# An antibody Fv against a bacterial rhodanese domain

The target was a rhodanese domain-containing protein from Bacillales. Its site comprised a helix near the N terminus, neighbouring loops and the end of the C-terminal helix.

Target sequence: MVKKITPKELHFMLQGEEKVMVLDVRAEEKFHQFHIEEPNVESCNIPKTTIFGLEESGDELSLPKSREVVVTCTTGNSAAKCADILDRQNYQVILLEGGITAWKEYLKSLEDE

Starting Fv: VH: DVQLQESGPGLVKPSQSLSLTCSVTGYSIIIGFYWNWIRQFPGNKLEWMGYIAYRGKTGYNPSLKNRVSITRDTSKNQFFLKLNSVTAEDTARYYCTRGFFYFAYWGQGTLVTVSA VL: DIVMTQSQKFMSTSVGDRVSITCKASQNVESFLAWYQQKPGQSPKLLIYSASNRYTGVPDRFTGSGSGTDFTLTINNMKSEDLADYFCQQSYNTPLTFGAGTKLELK

Structure prediction before any mutation:
């Protein structure tokens, strides 16, 4: 079972000294409109369709297997499927619960306005 | 290495405003993290007052209502505390810190006494 | 506001003892709990974050345990330099809040 984290837990990780790798599995257009851009985040975008075909294609992704990768999408459903595939391919993956939507809501909840 | 240092007047009269500066070296306050003010009363009680985040947004302890404001000067890598309408109950040692979930970096603290 | 209660204001102890300091949160804070040490004339020093993780440079005789509402800081083989005030702090919700502190004293 792939490990899951909340937006608060992701925010906690970002306070550490090591950079956090975040894989966004949405379409390129959505990624360019908005994605997690924090100083301690290394963002990358690999659309879910590429990942869905990974076990059949045997392609090598531009992702390290030696580091944990936080996987996200809009609400977390596609990211969960992608994370299961990546886990079977021996990637160290963590699922962001509620995706980009939950992350935005969390950040807004920290503000006074 | 990251260092924080508080400065400002050590004595403030009741009903006036308390103003303090935190000077930060070793890290840019606009690059990351949350930059806080925490005070410690006589008797050792600690109170988180609020922060200014690297993006410039602020969050304040509701117990301070609208008396507190935290601002910054990004060109000097400094952030500031202003506390209005002070009373003797605001006498405390004031610390600036970096953190949100835990505070690994603290200034040395500066004592502010509110007295006629 | 989440109230953090350290029921022991003072604890008398001896060098070499095993000392346990408790902290109780008024509601579930999961593992968003930190411990600080403060010696006279000094700023607080982070010991433990996330309930049980020792911060860099903290001796392994300091251990944190607990989750939810009940937390413990344990000092094994207490040393004279460990005589200090100890504070817990939750970061589950704002306002961030601290316990009132526990002072370790020699018997």
């Amino acid at each position: 079972m792939v490990k899951k984290i909340t937006p608060k837990e992701l925010h906690f990780m970002l306070q550490g000294e090591e950079k956090v790798m975040v894989l966004d599995v949405r379409a390129e257009e959505k990624f360019h409109q908005f994605h997690i851009e924090e100083p301690n985040v290394e963002s990358c975008n690999i659309p879910k369709t590429t990942i869905f075909g990974l076990e059949e294609s045997g392609d090598e992704l531009s992702l390290p297997k030696s580091r944990e990768v936080v996987v996200t999408c809009t609400t977390g459903n596609s990211a969960a499927k992608c994370a299961d595939i990546l886990d079977r391919q021996n990637y160290q993956v963590i699922l962001l619960e509620g995706g980009i939507t939950a992350w935005k809501e969390y950040l807004k909840s920290l503000e006074d306005e | 290495d990251v260092q924080l240092q508080e400065s400002g007047p050590g004595l403030v009269k009741p009903s006036q405003s308390l103003s303090l500066t935190c000077s930060v070296t070793g890290y840019s306050i606009i690059i990351g993290f949350y930059w806080n003010w925490i005070r410690q009363f006589p008797g050792n009680k600690l109170e988180w007052m609020g922060y200014i985040a690297y993006r410039g947004k602020t969050g304040y302890n509701p117990s301070l209502k609208n008396r507190v404001s935290i601002t910054r000067d990004t060109s000097k890598n400094q952030f500031f505390l202003k506390l209005n309408s002070v009373t003797a109950e605001d006498t405390a040692r004031y610390y600036c810190t970096r953190g949100f979930f835990y505070f690994a970096y603290w200034g040395q603290g500066t004592l502010v006494t509110v007295s006629a | 506001d989440i109230v953090m209660t350290q029921s022991q204001k003072f604890m008398s102890t001896s060098v070499g003892d095993r000392v346990s300091i408790t902290c109780k949160a008024s509601q579930n804070v999961e593992s968003f709990l930190a411990w600080y040490q403060q010696k006279p004339g000094q700023s607080p020093k982070l010991l433990i974050y996330s309930a049980s993780n020792r911060y860099t440079g903290v001796p392994d005789r300091f251990t944190g345990s607990g989750s939810g509402t009940d937390f413990t800081l344990t000092i094994n083989n207490m040393k004279s330099e460990d005589l200090a005030d100890y504070f817990c702090q939750q970061s589950y919700n704002t306002p961030l809040t601290f316990g009132a502190g526990t002072k370790l004293e020699l018997k």

All structures and binding effects were computed, not measured, and may be mistaken. Binder residues are marked VH or VL and numbered sequentially along each chain.

In the starting model, VH Phe100, Phe101 and Tyr102 of CDR-H3 covered the target helix bearing Lys8, His11, Phe12 and Gln15. VL also met this helix, while CDR-H2 reached target Glu38 and Pro39.

## CDR-L3 and CDR-H1

The first mutant carried VL Thr94Ser, at a CDR-L3 position with no lasting target contact. It was predicted to bind better and became the running best. Serine made no steady contact either, so the interface offered no explanation.

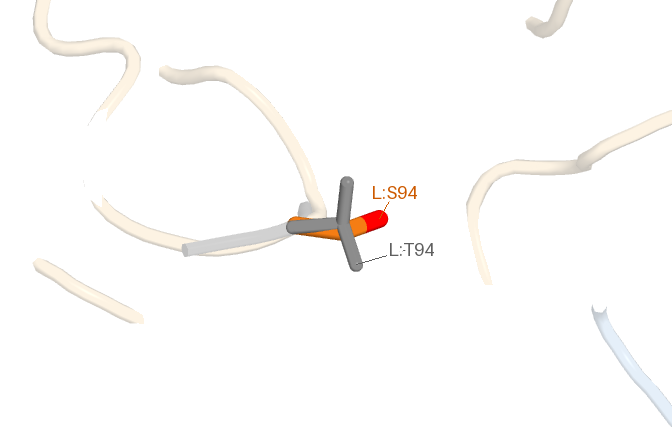
VL Thr94Ser, with no target residue near enough to draw; close-ups show old side chains in gray, new ones in orange and target residues in blue. The close-ups each come from a single predicted structure, whose polar contacts are dashed; some don't hold up in repeat predictions, and the text doesn't count them.

VH Ile31Ser/Phe33Tyr altered CDR-H1, where the isoleucine grazed target Pro39 and the phenylalanine rested against target Gln15. The pair was predicted to stabilize the complex and was kept. Both contacts persisted. More polar side chains may have suited this edge of the site, but neither replacement was tested alone.

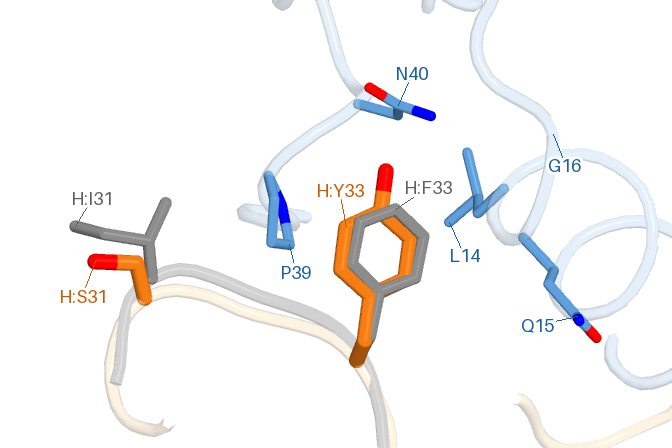
VH Ile31Ser/Phe33Tyr beside target Leu14, Gln15, Gly16, Pro39 and Asn40.

## Around the target's N-terminal helix

The next mutant joined VH Gly32Asp/Tyr33Gly/Phe100Asp to VL Tyr92Gln. VH Gly32 had brushed target Pro39, VH Tyr33 had lain against target Gln15, and VH Phe100 had covered target His11 and Leu110. The backbones of VH Phe100 and VL Tyr92 had hydrogen-bonded to target Gln15 and Lys8, respectively. The predicted effect was strongly negative, and the mutant was dropped. It could not be placed reliably on the target, plausibly because three aromatic side chains had gone at once.

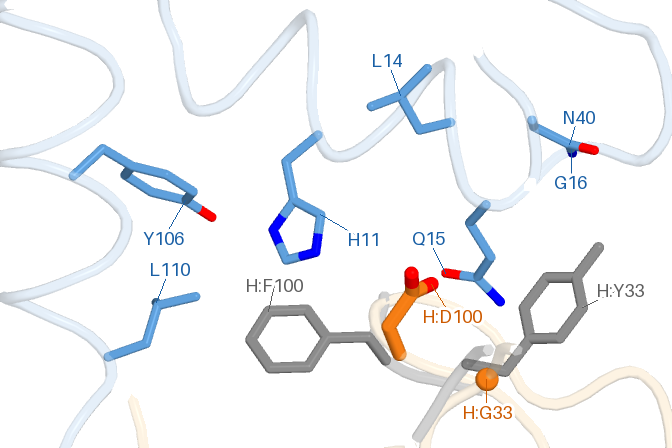
VH Tyr33Gly/Phe100Asp laid onto the earlier pose, with target His11, Gln15, Asn40 and Leu110.

VL Phe32Ile/Ser50Asp replaced two residues that leaned on target Phe12, the phenylalanine also meeting target Lys8. This mutant was predicted to bind far more weakly and was discarded. Its binding geometry was uncertain. Isoleucine may have fitted less well than a flat ring, or aspartate may have been unwelcome near target Phe12 and Glu9.

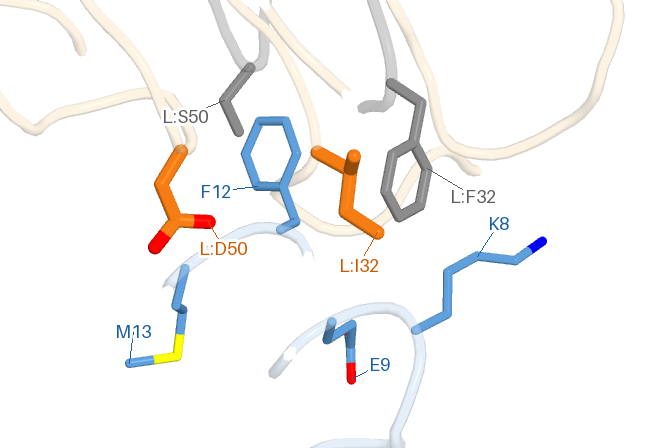
VL Phe32Ile/Ser50Asp with target Lys8, Glu9, Phe12 and Met13.

VH Gly99Arg changed a CDR-H3 glycine that only just reached target Gln15. This single replacement was predicted to destabilize the complex severely, so the running best stood. No dependable arrangement emerged. Arginine probably lacked room or distorted the loop, whose next three residues bonded to target Gln15 through their backbone.

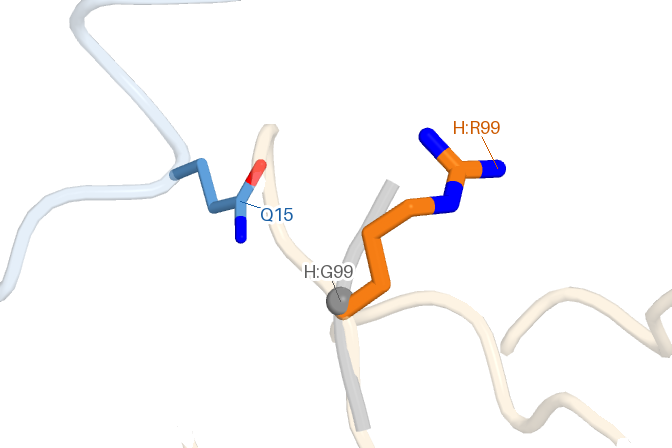
VH Gly99Arg superimposed on the earlier pose, next to target Gln15.

## CDR-H2 and the target's C terminus

VH Tyr60Phe removed the hydroxyl from a residue with no consistent target contact. Predicted binding was about the same, and the tyrosine stayed. The phenylalanine merely skimmed target Asp112, suggesting a peripheral position.

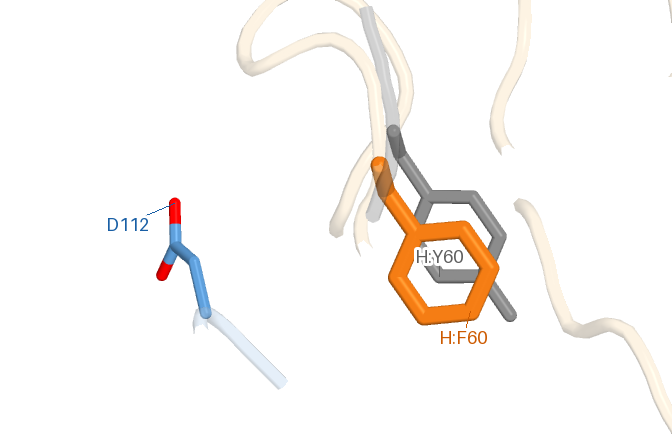
VH Tyr60Phe near target Asp112.

Next door, VH Gly59Arg replaced a glycine that also lacked a steady partner. The predicted effect was neutral, and the replacement was not adopted. Arginine hydrogen-bonded to the backbone of target Ser109 and Leu110 and lay against Leu110 and Asp112. The VH Tyr60 backbone gained a bond to target Asp112, but VH Tyr33 lost its packing against target Gln15. That loss, or the cost of ordering a flexible side chain, may have cancelled the gains.

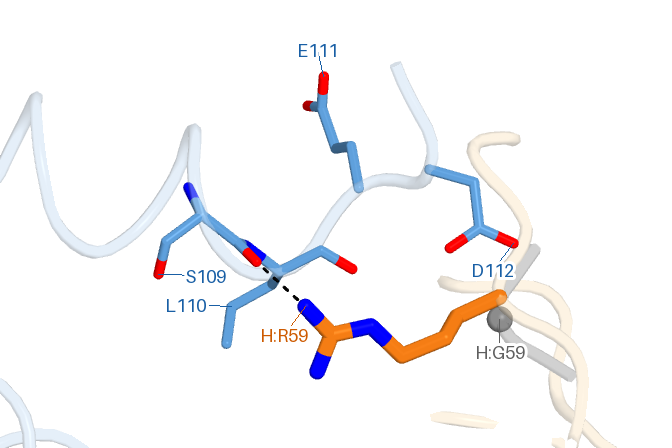
VH Gly59Arg with target Ser109, Leu110, Glu111 and Asp112.

## The residues facing target Phe12 and Gln15

In VL Phe32Tyr/Tyr49Lys, both original rings had contacted target Phe12, and VL Phe32 had also touched target Lys8. The mutant was predicted to bind more tightly and became the running best. VL Tyr32 preserved both contacts, whereas the framework lysine hardly reached target Phe12. Across the interface, VH Tyr34 gained a hydrogen bond to target His11, and both it and VH Phe100 settled against target Gln15, which lost its bonds to the CDR-H3 backbone. The benefit may have come from this reseating rather than from either new side chain's own contacts.

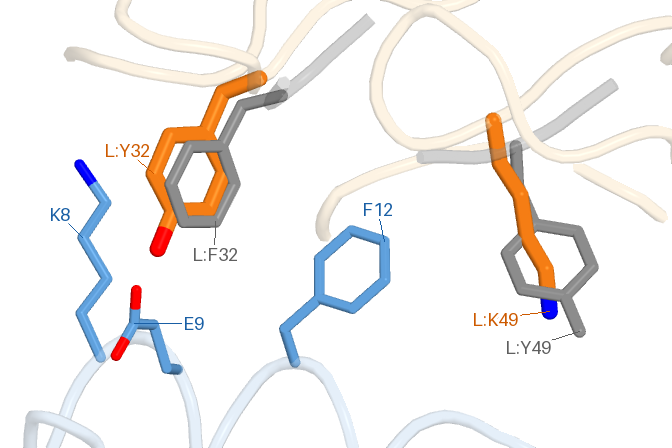
VL Phe32Tyr/Tyr49Lys with target Lys8, Glu9 and Phe12.

VH Gly32Leu/Tyr33Lys/Phe100Tyr was then combined with VL Tyr32Phe. Beforehand, VH Gly32 grazed target Pro39, VH Tyr33 met target Gln15 and the Gly16 backbone, VH Phe100 spanned target His11, Gln15 and Leu110, and VL Tyr32 covered target Lys8 and Phe12. Predicted to bind much worse, the mutant was set aside. Leucine reached target Pro39 and Asn40, and the VL contacts held. However, lysine offered only hydrogen bonds to the target backbone, and VH Tyr100 no longer met target Leu110. Lost aromatic packing was a plausible cause, as was loop strain from replacing glycine.

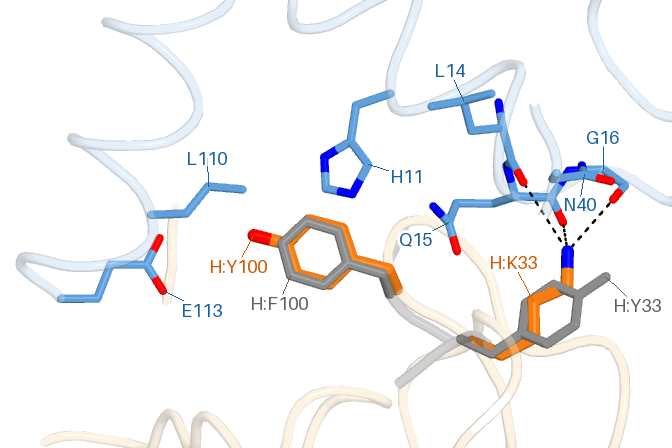
VH Tyr33Lys/Phe100Tyr with target His11, Gln15, Gly16 and Leu110.

Another mutant paired VH Tyr54Phe/Phe101Arg with VL Tyr32Asp/Tyr55Phe. VH Tyr54 had hydrogen-bonded to target Glu38 and rested on Pro39, while VL Tyr55 had brushed target Glu17. VH Phe101 had contacted target Lys8, His11, Phe12 and Gln15, sharing Lys8 and Phe12 with VL Tyr32. A large destabilization was predicted, and nothing was carried forward. The model gave no trustworthy placement, but exchanging two central rings for charges seemed the likeliest cause.

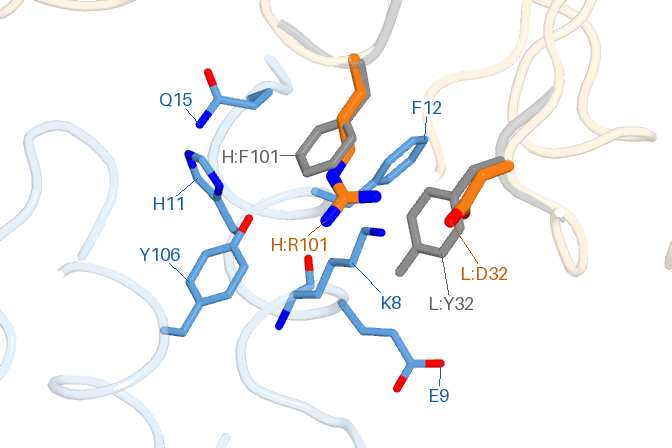
VH Phe101Arg and VL Tyr32Asp laid onto the earlier pose, with target Lys8, His11, Phe12 and Gln15.

VH Ala53Asp came with VL Tyr32Phe/Ser50Gly/Asn93Lys. The alanine and asparagine had no regular target partners, while the tyrosine touched target Lys8 and Phe12 and the serine touched Phe12. The predicted effect was positive, and all four replacements entered the running best. The restored VL Phe32 held the same contacts, VL Gly50 scarcely met target Phe12, and VH Asp53 found no steady partner. VL Lys93 grazed target Glu113, against which VL Ser94 now rested. Attraction to the acidic C terminus may have helped, although no replacement could be credited individually.

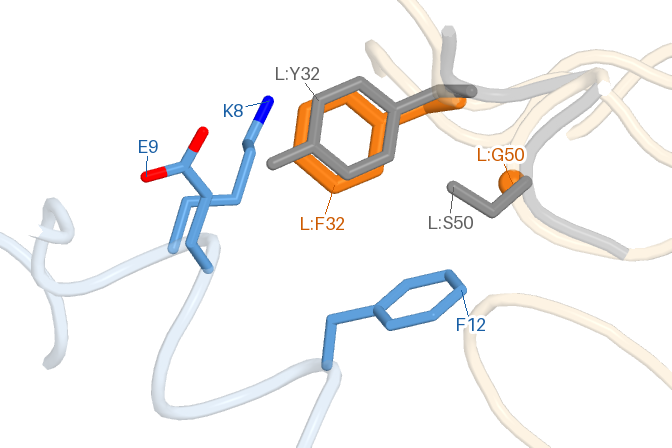
VL Tyr32Phe/Ser50Gly with target Lys8, Glu9 and Phe12.

## The tyrosines of CDR-H1 and CDR-H2

VH Tyr33Arg replaced a residue that lay on target Gln15 and hydrogen-bonded to target Asn40 and the Gly16 backbone. Predicted binding hardly changed, so tyrosine remained. Arginine bonded to the backbone of target Leu14, Gln15 and Gly16, and VH Tyr102 gained contact with Gln15. Meanwhile, VH Tyr34 and Tyr105 lost packing, and VL Glu30 approached the like-charged target Glu9. The gains and losses apparently balanced.

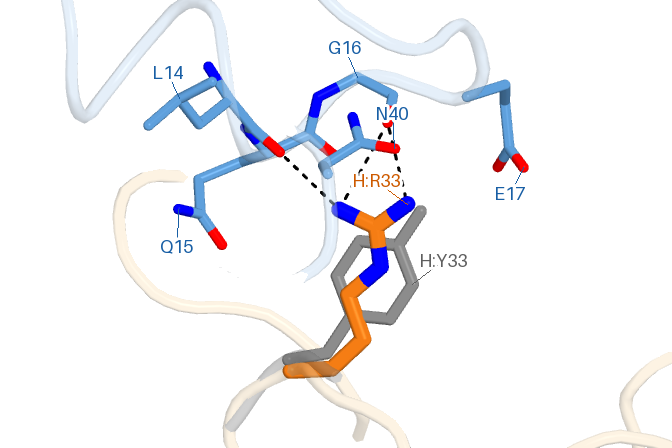
VH Tyr33Arg with target Leu14, Gln15, Gly16, Glu17 and Asn40.

VH Tyr34Ile/Tyr54Asn changed two tyrosines. The first had hydrogen-bonded to target His11 and lain against His11 and Gln15; the second had bonded to target Glu38 and covered Pro39. The mutant was predicted to bind far more weakly and was rejected. The shorter side chains only skimmed target His11 and Pro39. VH Arg55 formed a salt bridge with target Glu38, and CDR-H3 traded packing against target Gln15 for backbone bonds, but these changes seemingly could not make up for the missing rings and hydroxyls.

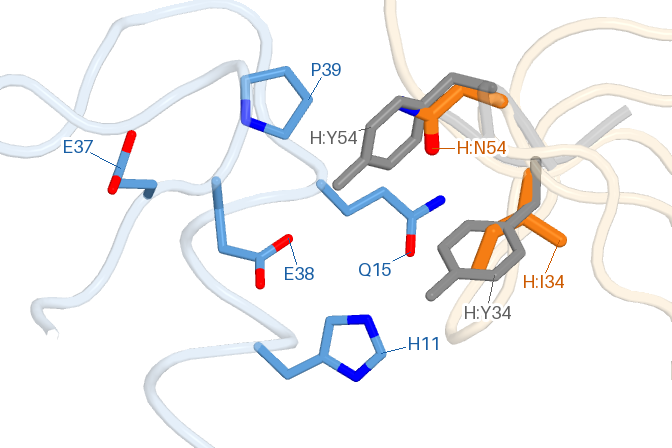
VH Tyr34Ile/Tyr54Asn with target His11, Gln15, Glu37, Glu38 and Pro39.

## CDR-L2 and CDR-H3 beside target Phe12

VL Gly50Asn added a side chain where glycine made only glancing contact with target Phe12. No appreciable change in binding was predicted, and glycine was retained. Asparagine did lie against the ring, suggesting that extra contact here was worth little.

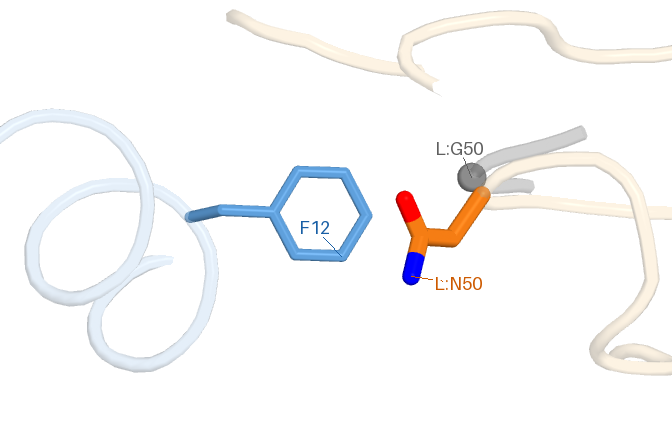
VL Gly50Asn beside target Phe12.

VH Tyr102Gln replaced a ring that sat against target Phe12. The mutant was predicted to bind worse and was not kept. Glutamine still contacted Phe12, but VH Tyr105 lost its packing against target Glu17. A flexible amide probably matched the target ring less well, and may have given the loop less support.

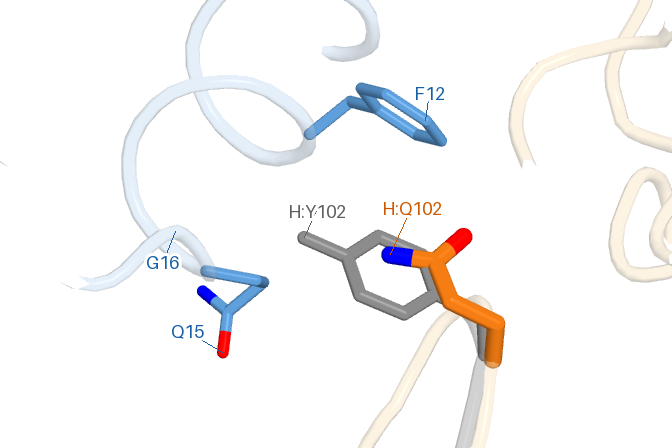
VH Tyr102Gln with target Phe12, Gln15 and Gly16.

## The whole interface

The best design overall carried VH Ile31Ser/Phe33Tyr/Ala53Asp and VL Tyr49Lys/Ser50Gly/Asn93Lys/Thr94Ser. It was predicted to bind far better than the starting Fv, and its interface was modelled with confidence.

Final Fv: VH: DVQLQESGPGLVKPSQSLSLTCSVTGYSIISGYYWNWIRQFPGNKLEWMGYIDYRGKTGYNPSLKNRVSITRDTSKNQFFLKLNSVTAEDTARYYCTRGFFYFAYWGQGTLVTVSA VL: DIVMTQSQKFMSTSVGDRVSITCKASQNVESFLAWYQQKPGQSPKLLIKGASNRYTGVPDRFTGSGSGTDFTLTINNMKSEDLADYFCQQSYKSPLTFGAGTKLELK

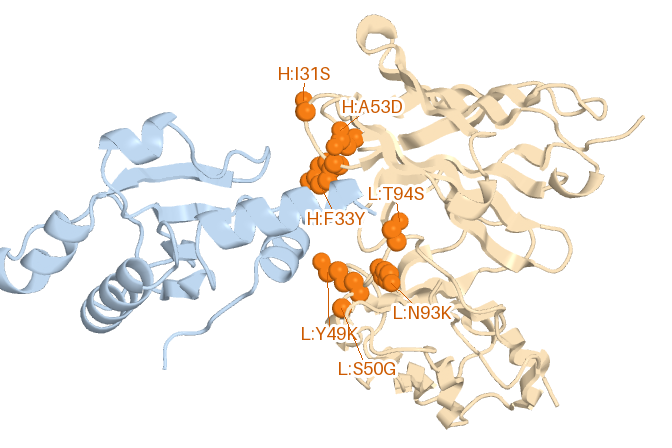
The final complex, with the target in pale blue, the binder in pale orange and side chains differing from the start as orange spheres.

The predictions favored an aromatic cover for target Lys8, His11, Phe12 and Gln15: phenylalanine at VH 100 and 101, tyrosine at VH 102, and either ring at VL 32. They also favored tyrosines at VH 34 and 54, combining packing with hydrogen bonds to target His11 and Glu38. VH 33 accepted tyrosine or arginine, both able to bond to the target backbone. At the acidic rim, the best model paired VH Lys57 with target Glu111 and VH Arg98 with target Glu17, although neither salt bridge was tested.

Added contacts at VH 59 and VL 50 brought no predicted gain. The predictions argued against arginine in place of VH Gly99 and, mostly through combined replacements, against exchanging the central rings for smaller or charged side chains.